Reworking an antibody against a bacterial aldolase

The target, a TalC/MipB family fructose-6-phosphate aldolase: MHTLASQGIKTNVTLIFSVAQGLMAAKSGATYISPFVGQLDDGGNEGLKLIRDLRTVMDNYGFSTEIIASSLRTIKDVEEVAIASSHIAAIPEALIPSLWEHALTTEGIAQYTRDWGNMNGPT

The starting antibody Fv: VH: EVQLVESGGGLMRPGGSLKLSCAASGFTFSDLGMSWVRQTPEKRLEWVAYISSSGRRIYYADTEKGRFTISRDNAKNTLYLQLSSLKIEDTAMYYCVRLSYSGGFIDYWGQGTSVTVSS VL: DIKMTQSPSSMYASLGERVTFTCKASQDVMQLVSWFQQRPGKSPKTLIYRASILADGVPSRFSGSGSGQDYSLTISSLEYEDMGVYFCLQDLDYPRTFGGGTKLELK

Here is the predicted structure of the unmutated complex.
């Protein structure tokens, strides 16, 4: 799996499965935290709720830490984490053709297929 | 104590159908995702199917797509696997497995139930 | 599909030896790797999850490590009860896929 919006210079604390884990990583100065949505869903937890809660915590405390929603399995998963205000979505290679079809029907978005992080500002 | 007890295996001819059951106890069954994993006579392990705690998300291995149906009855604490159009390569020990709430890894395995498909 | 490759298919070791099993993924699996032990005639049992975390009740002589595509399971000092087959599994994506297993036998 490739992270489409890697900056290449900062820390990414992966394997985030709880708000407490994400908060501790942000307080430690992590540039990114990577909640693993699919694995939480597999166990019966709500991965999307974790995304929403982490975003709320980051915003409430003013952390510059950004959320990379990871372990996404369907186009619906990608759309839902974007709606839940994840900063970045790590898109599996297998989903990219489906995103291309969607992006082509919505004009102009095709040039951004390698970088999902529109909410990060710089592209 | 967590227990997963499979049943319903047997000897079948190709093209037959069989329904496997897995009775769960010792935990809140409706909270957790479940899967079926099989072990071939060559001792290889193959993931077969996944079902979410609510039953709303389901994934199948590509080789079983369209022939197998995973389901669950949360009121009876039971997981099912309907095997249809059986092939010789479906011969295996079928295990019921539980996925951990904290990260979806397999944390408990059942005892297995044997399915043999031969002509 | 993500392929998990274990080699060799079997190995021999003496009691008290350090034994290391390896597992290679066809792509980065983000440390979402589990290890299982299957003793003769028994169901598999989870030893390690998330590459390095011991499951409850697993003796401390077992440890796991790795990142990216390369993962290993180590028994620091082999005991008689450790005979069996060891499997890795990637937990990243569906279909979840197992390695082919490595059988551990006493010399």
């Amino acid at each position: 799996m490739h992270t489409l919006a890697s900056q290449g210079i900062k820390t990414n604390v992966t394997l985030i499965f709880s708000v407490a884990q994400g908060l501790m990583a942000a307080k430690s100065g992590a540039t990114y935290i990577s909640p693993f949505v699919g694995q939480l869903d597999d166990g019966g937890n709500e991965g999307l709720k974790l995304i929403r809660d982490l975003r709320t915590v980051m915003d409430n405390y003013g952390f510059s830490t950004e959320i990379i929603a990871s372990s996404l399995r369907t186009i619906k998963d990608v759309e839902e984490v974007a709606i839940a205000s994840s900063h970045i979505a790590a898109i599996p290679e297998a989903l990219i053709p489906s995103l291309w079809e969607h992006a082509l029907t919505t004009e102009g978005i095709a040039q951004y297929t390698r970088d999902w992080g529109n909410m990060n500002g710089p592209t | 104590e967590v227990q997963l007890v499979e049943s319903g295996g047997g000897l079948m001819r190709p093209g037959g159908s069989l329904k496997l059951s897995c009775a769960a106890s010792g935990f809140t069954f409706s909270d957790l995702g479940m899967s079926w994993v099989r072990q071939t006579p060559e001792k290889r392990l193959e993931w077969v199917a996944y079902i979410s705690s609510s039953g709303r998300r389901i994934y199948y291995a590509d080789t079983e797509k369209g022939r197998f149906t995973i389901s669950r009855d949360n009121a009876k604490n039971t997981l099912y696997l309907q095997l249809s159009s059986l092939k010789i390569e479906d011969t295996a020990m079928y295990y019921c497995v539980r996925l951990s709430y904290s990260g979806g890894f397999i944390d408990y395995w059942g005892q297995g139930t044997s399915v043999t498909v031969s002509s | 599909d993500i392929k998990m490759t274990q080699s060799p298919s079997s190995m021999y070791a003496s009691l008290g030896e350090r034994v290391t099993f390896t597992c290679k993924a066809s792509q980065d699996v983000m440390q979402l790797v589990s290890w299982f032990q299957q003793r003769p005639g028994k169901s598999p049992k989870t030893l390690i999850y998330r590459a390095s975390i011991l499951a409850d009740g697993v003796p401390s002589r077992f440890s796991g490590s790795g990142s990216g595509q390369d993962y290993s399971l180590t028994i620091s000092s082999l005991e008689y009860e450790d005979m069996g087959v060891y499997f890795c599994l990637q937990d990243l994506d569906y279909p979840r896929t197992f390695g082919g297993g490595t059988k551990l036998e006493l010399k």

Binder residues carry H: or L: for the heavy or light chain, numbered sequentially along each; target residues have no prefix. Every structure and effect on binding here comes from computation, not experiment.

The site combines a hydrophobic patch (Leu15, Phe17, Phe36), an acid-rich stretch from Gln39 to Glu46, and nearby Arg73 and Asp77. At the start, the light chain covers the patch, both chains meet Gln39 and Asp42, and the heavy chain reaches Asn45 and Asp77. Each mutant is compared with the parent, the best design so far.

1. Consider H:S54D + L:M30Q. Does it raise, lower, or preserve predicted binding? Raises it, and this mutant becomes the parent. Position H:54 has no steady target contact before or after, and L:Gln30 packs on Phe36 as the methionine did. These contacts don't explain the gain, and neither change can be credited alone.

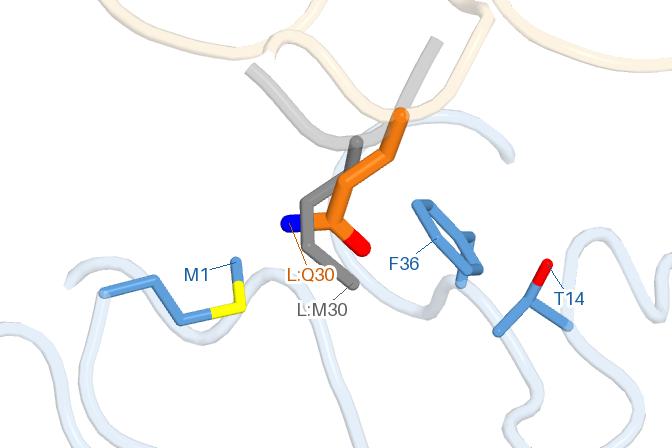
L:M30Q beside Met1, Thr14 and Phe36, with the old side chain gray, the new one orange and target residues blue. The close-ups each come from a single predicted structure, whose polar contacts are dashed; the discussion ignores those that don't recur across predictions.

2. Would H:R57Y + H:G104Y be considered affinity-maturing? No, it sharply erodes predicted affinity, leaving no reliable docking. In the parent, H:Arg57 forms salt bridges with Asp41 and Asp77, and H:Gly104 makes a backbone hydrogen bond with Gln39. Tyrosine lacks the charge for the first job and may be too bulky for the second.

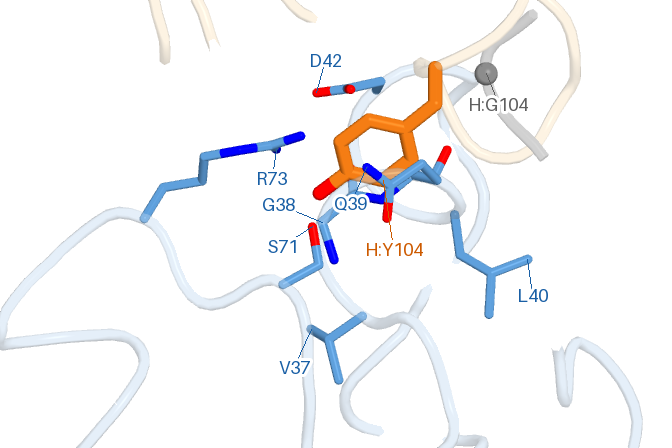
H:G104Y laid onto the parent's pose, near Gln39, Leu40 and Asp42.

3. Is binding diminished in the H:L99V + L:R50F mutant? Yes, greatly, the prediction says, and the complex becomes uncertain. H:Leu99 packs on Asp42 in the parent, and L:Arg50 on Phe17. Valine may fall short of Asp42, or a rigid ring may fit Phe17 less well than flexible arginine.

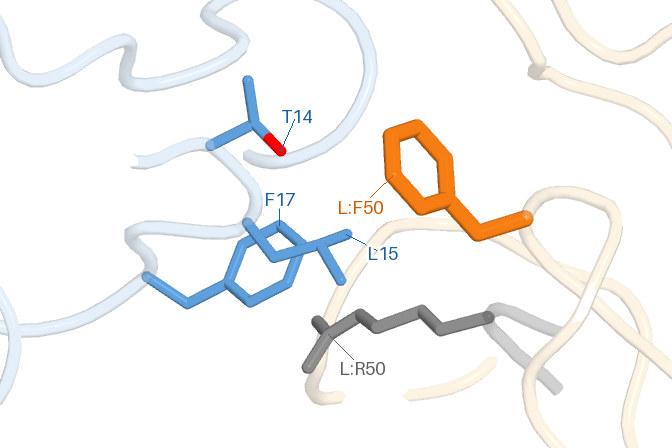
L:R50F with Thr14, Leu15 and Phe17.

4. How would binding shift if the binder took on H:G33E + L:L32F? It would likely weaken severely, with no dependable pose. H:Gly33 grazes Asp42, Gly43 and Gly44, so glutamate would add bulk and negative charge beside an acid. L:Leu32 nestles against Leu15, Phe36 and Gln39, where phenylalanine may not fit.

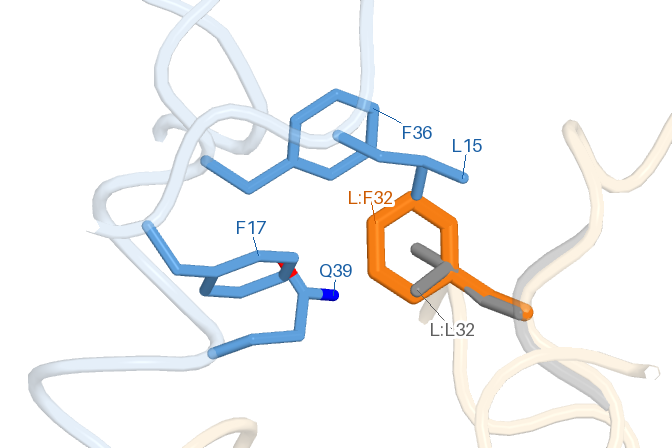
L:L32F overlaid on the parent's pose, among Leu15, Phe17, Phe36 and Gln39.

5. What happens to affinity when H:L99R + H:Y101A is introduced? Predicted affinity falls steeply, and the binder cannot be placed with confidence. Alanine removes the ring with which H:Tyr101 packs on Gly44 and Asn45, along with its side-chain hydrogen bonding. Arginine might suit Asp42 in charge, yet be too long for the space H:Leu99 fills.

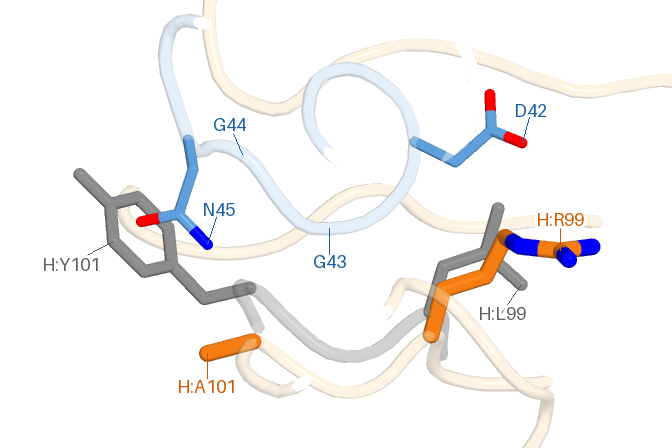
H:Y101A + H:L99R near Asp42, Gly43, Gly44 and Asn45.

6. Does H:S100G + L:L32V raise, lower, or preserve binding? Lowers it, in the model. The shorter L:Val32 keeps Phe36 but loses Leu15 and Gln39, while H:100 still just brushes Gly43. H:Tyr101 loses its packing and a hydrogen bond, perhaps because glycine loosens the loop. New contacts elsewhere, with Asp41, Asp42 and Phe36, apparently don't compensate.

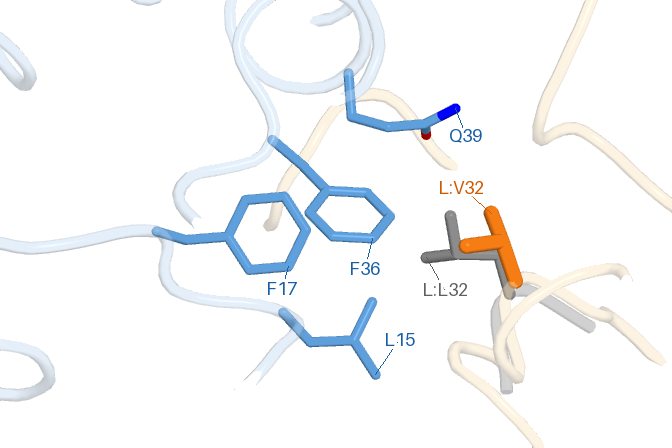
L:L32V with Leu15, Phe17, Phe36 and Gln39.

7. Would L:L32I + L:D91L count as affinity-maturing? No, it erodes computed affinity. L:Ile32 holds Leu15 and Phe36 but not Gln39, while L:Leu91 keeps the backbone hydrogen bond to Gln39. H:Leu99 also comes off Asp42, and L:Gln31 off Leu15. Leucine's shape at L:32 may matter as well as its greasiness.

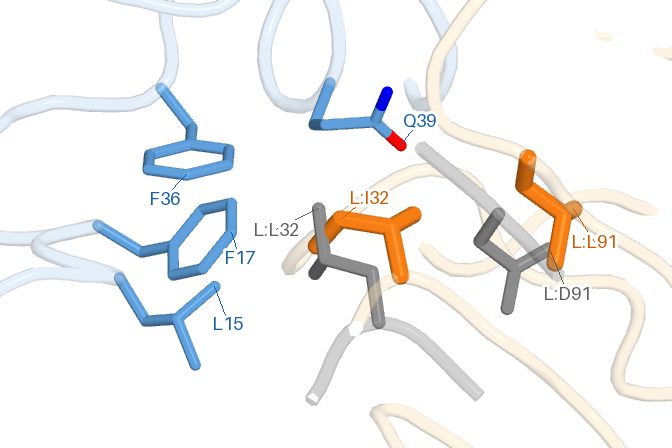
L:L32I + L:D91L beside Leu15, Phe17, Phe36 and Gln39.

8. Is binding diminished with H:R57Y + L:L32D + L:R50K? Yes, the predicted loss is large, and no convincing complex emerges. Tyrosine cannot make the salt bridges of H:Arg57, and lysine offers Phe17 less surface than L:Arg50. Aspartate at L:32 would press a charge against Leu15 and Phe36, which is probably costly.

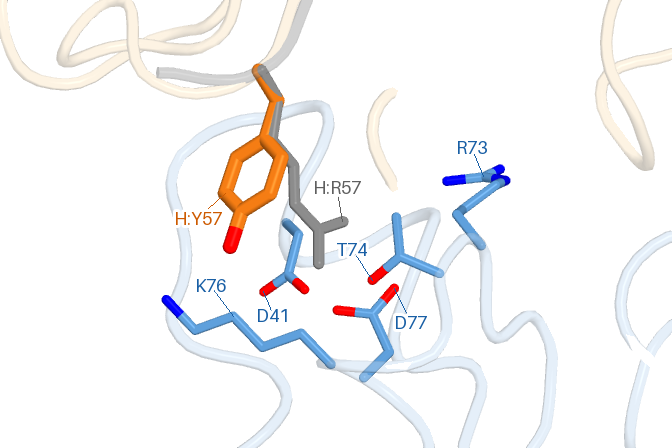
H:R57Y set onto the parent's pose, near Asp41, Arg73 and Asp77.

9. How would binding shift with H:Y101H + H:G103R + L:Y94L? It would likely weaken drastically; the docking is unresolved. Leucine cannot reproduce the hydrogen bond from L:Tyr94 to Asp42, or its flat face against Arg73. Histidine shortens the reach of H:101 toward Asn45, and arginine may crowd the spot where H:Gly103 skims Phe17, Gln39 and Leu40.

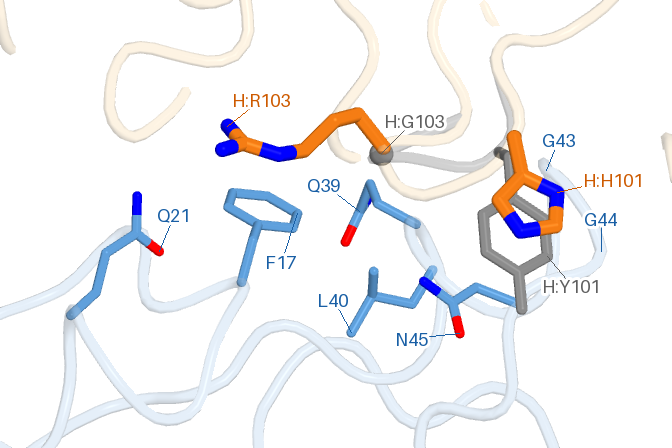
H:Y101H + H:G103R overlaid on the parent's pose, near Phe17, Gln39, Leu40 and Asn45.

10. What happens to affinity with H:R57V + L:L92I? Predicted affinity holds roughly steady, and the parent stays. H:Val57 gives up both salt bridges, and L:Ile92 keeps its backbone hydrogen bond to Gln39 but loses the one to Arg73. H:Arg57 sits near the like-charged Arg73, so relieving that repulsion may offset the losses. The bridges look dispensable, making their loss a doubtful explanation for mutants 2 and 8.

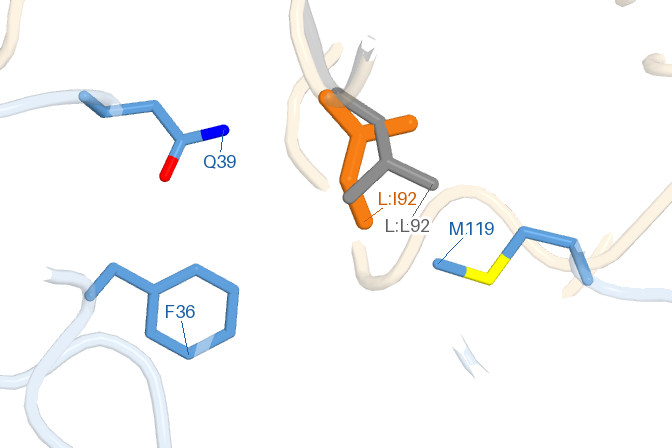
L:L92I near Phe36, Gln39 and Met119, with the parent laid onto the new pose.

11. Consider H:G103K + L:L32Y. Is binding raised, lowered, or preserved? Lowered heavily, by prediction, with no trustworthy pose. Both changes add bulk around Gln39: lysine where H:Gly103 lies close to the target, and a ring where L:Leu32 already touches three residues. Crowding at either could be responsible.

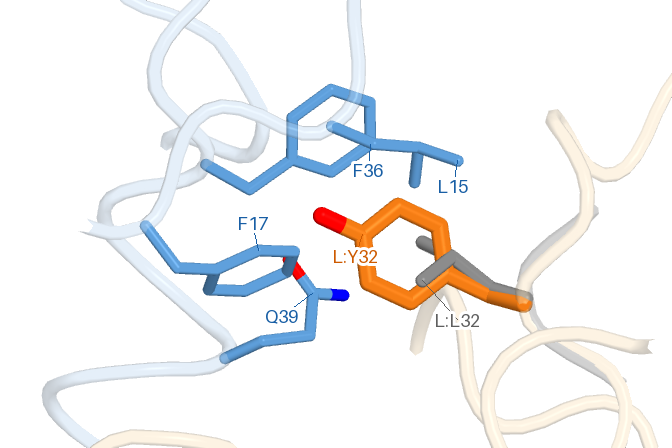
L:L32Y superposed on the parent's pose, with Leu15, Phe17, Phe36 and Gln39.

12. Would H:L32I + H:Y101K be considered affinity-maturing? Yes, it matures predicted affinity and becomes the parent. H:Lys101 trades tyrosine's contacts with Gly44 and Asn45 for packing and a salt bridge with Glu46, while H:Ser53 and H:Asp54 pick up hydrogen bonds to Asn45. H:32 only grazes Gly43 either way. The new charge pair is a plausible cause, though it is not tested alone.

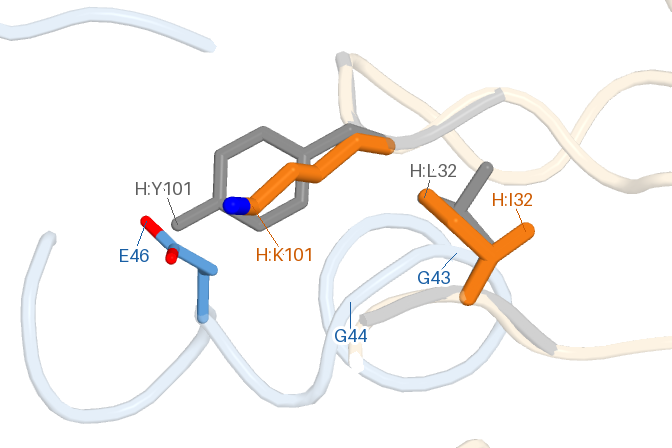
H:Y101K + H:L32I near Gly43, Gly44 and Glu46, with the previous parent laid onto the new pose.

13. Is binding diminished in the H:D31P + H:S100T + L:D28E mutant? Yes, strongly, in the model. H:31 and H:100 stay in glancing contact around Gly43, and L:28 loses its faint touch on Pro122. H:Leu99 stops packing on Asp42, though hydrogen bonds to the Asp41 and Gly44 backbones appear elsewhere. Such modest shifts don't readily explain so large a drop.

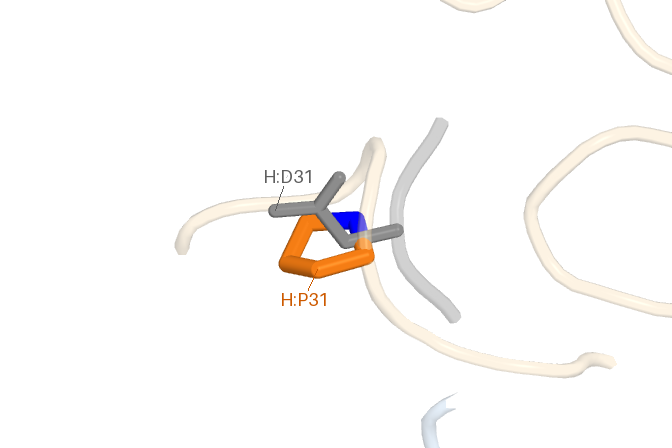
H:D31P, with no target residue close enough to be drawn.

14. How would binding shift if the binder took on H:Y50T + H:R56D + L:L92W? It would probably strengthen, and this mutant is the new parent. L:Trp92 keeps the backbone hydrogen bond to Gln39 and adds packing on Phe36 and Thr123, a natural use for a broad ring. H:Thr50 gives up tyrosine's contacts with Asp42, H:Tyr59 now packs on Arg73, and H:56 has no steady contact either way. The three changes share the credit.

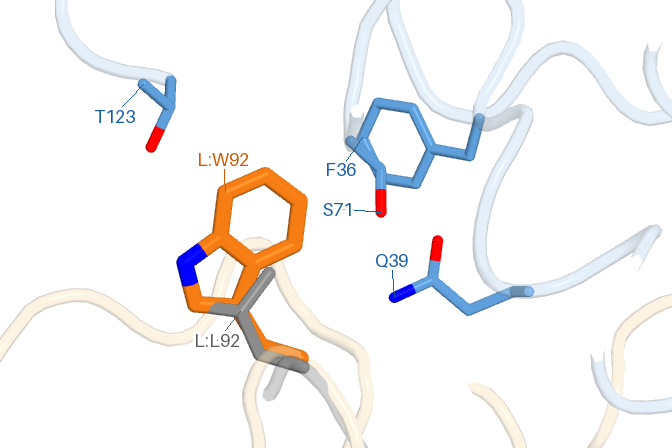
L:L92W with Phe36, Gln39, Ser71 and Thr123.

15. What happens to affinity when H:L99P + H:S100Q is introduced? Computed affinity plunges, and the pose becomes unreliable. Proline removes the leucine that packs on Asp42 and constrains the loop's backbone. Glutamine needs more room than H:Ser100, which lies lightly against Gly43. Either could disturb the loop.

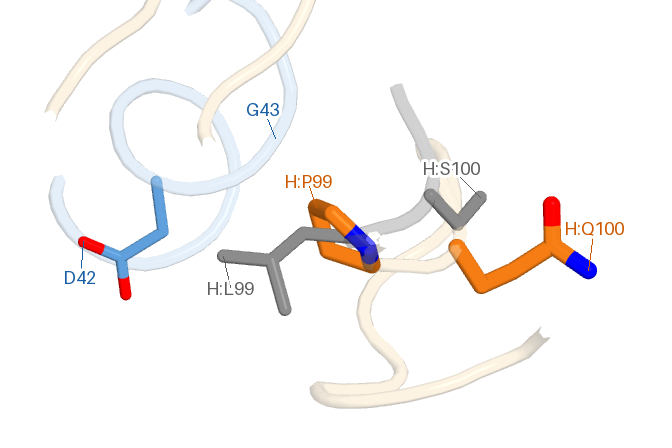
H:L99P + H:S100Q placed on the parent's pose, beside Asp42 and Gly43.

16. Does H:G33Q + H:K101R raise, lower, or preserve predicted binding? Lowers it substantially. H:Gln33 packs on Asp41 but loses glycine's backbone hydrogen bond with Gly43. H:Arg101 keeps the Glu46 salt bridge without lysine's packing. H:Ser53 and H:Asp54 let go of Asn45, and H:Arg57 loses its bridge to Asp41, suggesting that the larger side chains displace the heavy chain.

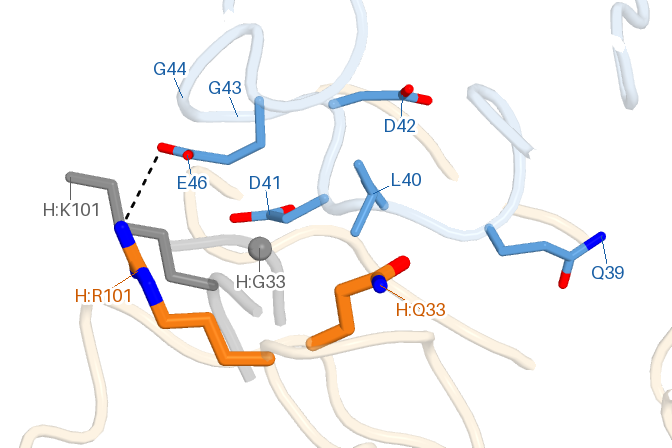
H:K101R + H:G33Q near Asp41, Gly43 and Glu46.

17. Would L:R50V + L:W92D count as affinity-maturing? No, it badly erodes predicted affinity. L:Asp92 keeps the Gln39 backbone bond but abandons Phe36 and Thr123, and L:Val50 packs on Leu15 instead of Phe17. H:Lys101 shifts its packing from Glu46 to Asn45, which loses its bonds to H:Ser53 and H:Asp54. Uncovering the two phenylalanines may unsettle the whole interface.

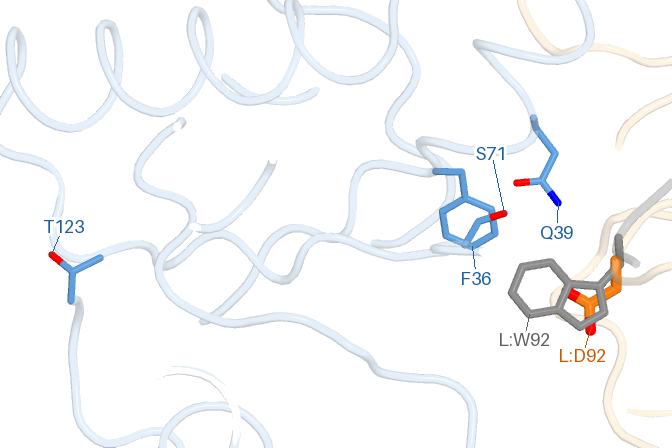
L:W92D with Phe36, Gln39, Ser71 and Thr123.

The best design is mutant 14, with a confidently modelled interface and far better predicted binding than the start. It carries H:L32I + H:Y50T + H:S54D + H:R56D + H:Y101K + L:M30Q + L:L92W.

Its sequence: VH: EVQLVESGGGLMRPGGSLKLSCAASGFTFSDIGMSWVRQTPEKRLEWVATISSDGDRIYYADTEKGRFTISRDNAKNTLYLQLSSLKIEDTAMYYCVRLSKSGGFIDYWGQGTSVTVSS VL: DIKMTQSPSSMYASLGERVTFTCKASQDVQQLVSWFQQRPGKSPKTLIYRASILADGVPSRFSGSGSGQDYSLTISSLEYEDMGVYFCLQDWDYPRTFGGGTKLELK

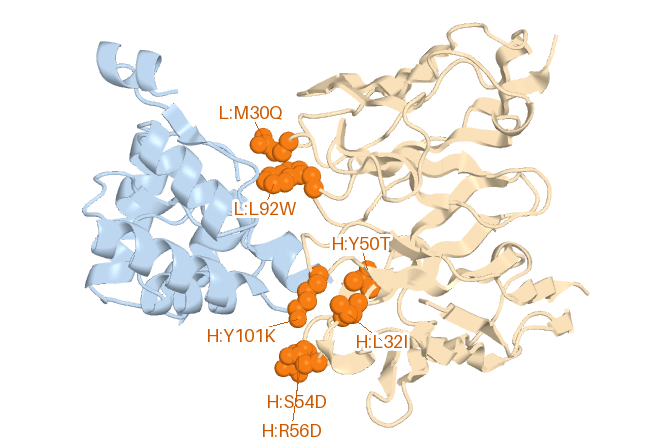
The final complex, with the target pale blue, the binder pale orange and side chains that differ from the start as orange spheres.

So what does this target want? Since the changes come in groups, each preference is an inference. On the hydrophobic patch, the predictions favor leucine at L:32, a large aromatic at L:92 for Phe36 and Thr123, and arginine at L:50 against Phe17. Along the acidic stretch, they favor H:Leu99, L:Tyr94 and L:Arg96 around Asp42, lysine at H:101 for Glu46, and small hydrogen-bonding residues at H:53 and H:54 for Asn45. Backbone bonds from H:104, L:91 and L:92 hold Gln39, while the salt bridges of H:Arg57 seem negotiable.

The predictions discourage adding bulk at H:Gly33, H:Gly103 or H:Gly104, putting acids against the hydrophobic patch, and replacing L:Leu32, H:Leu99 or H:Ser100, where even conservative swaps appear only in mutants expected to bind less well.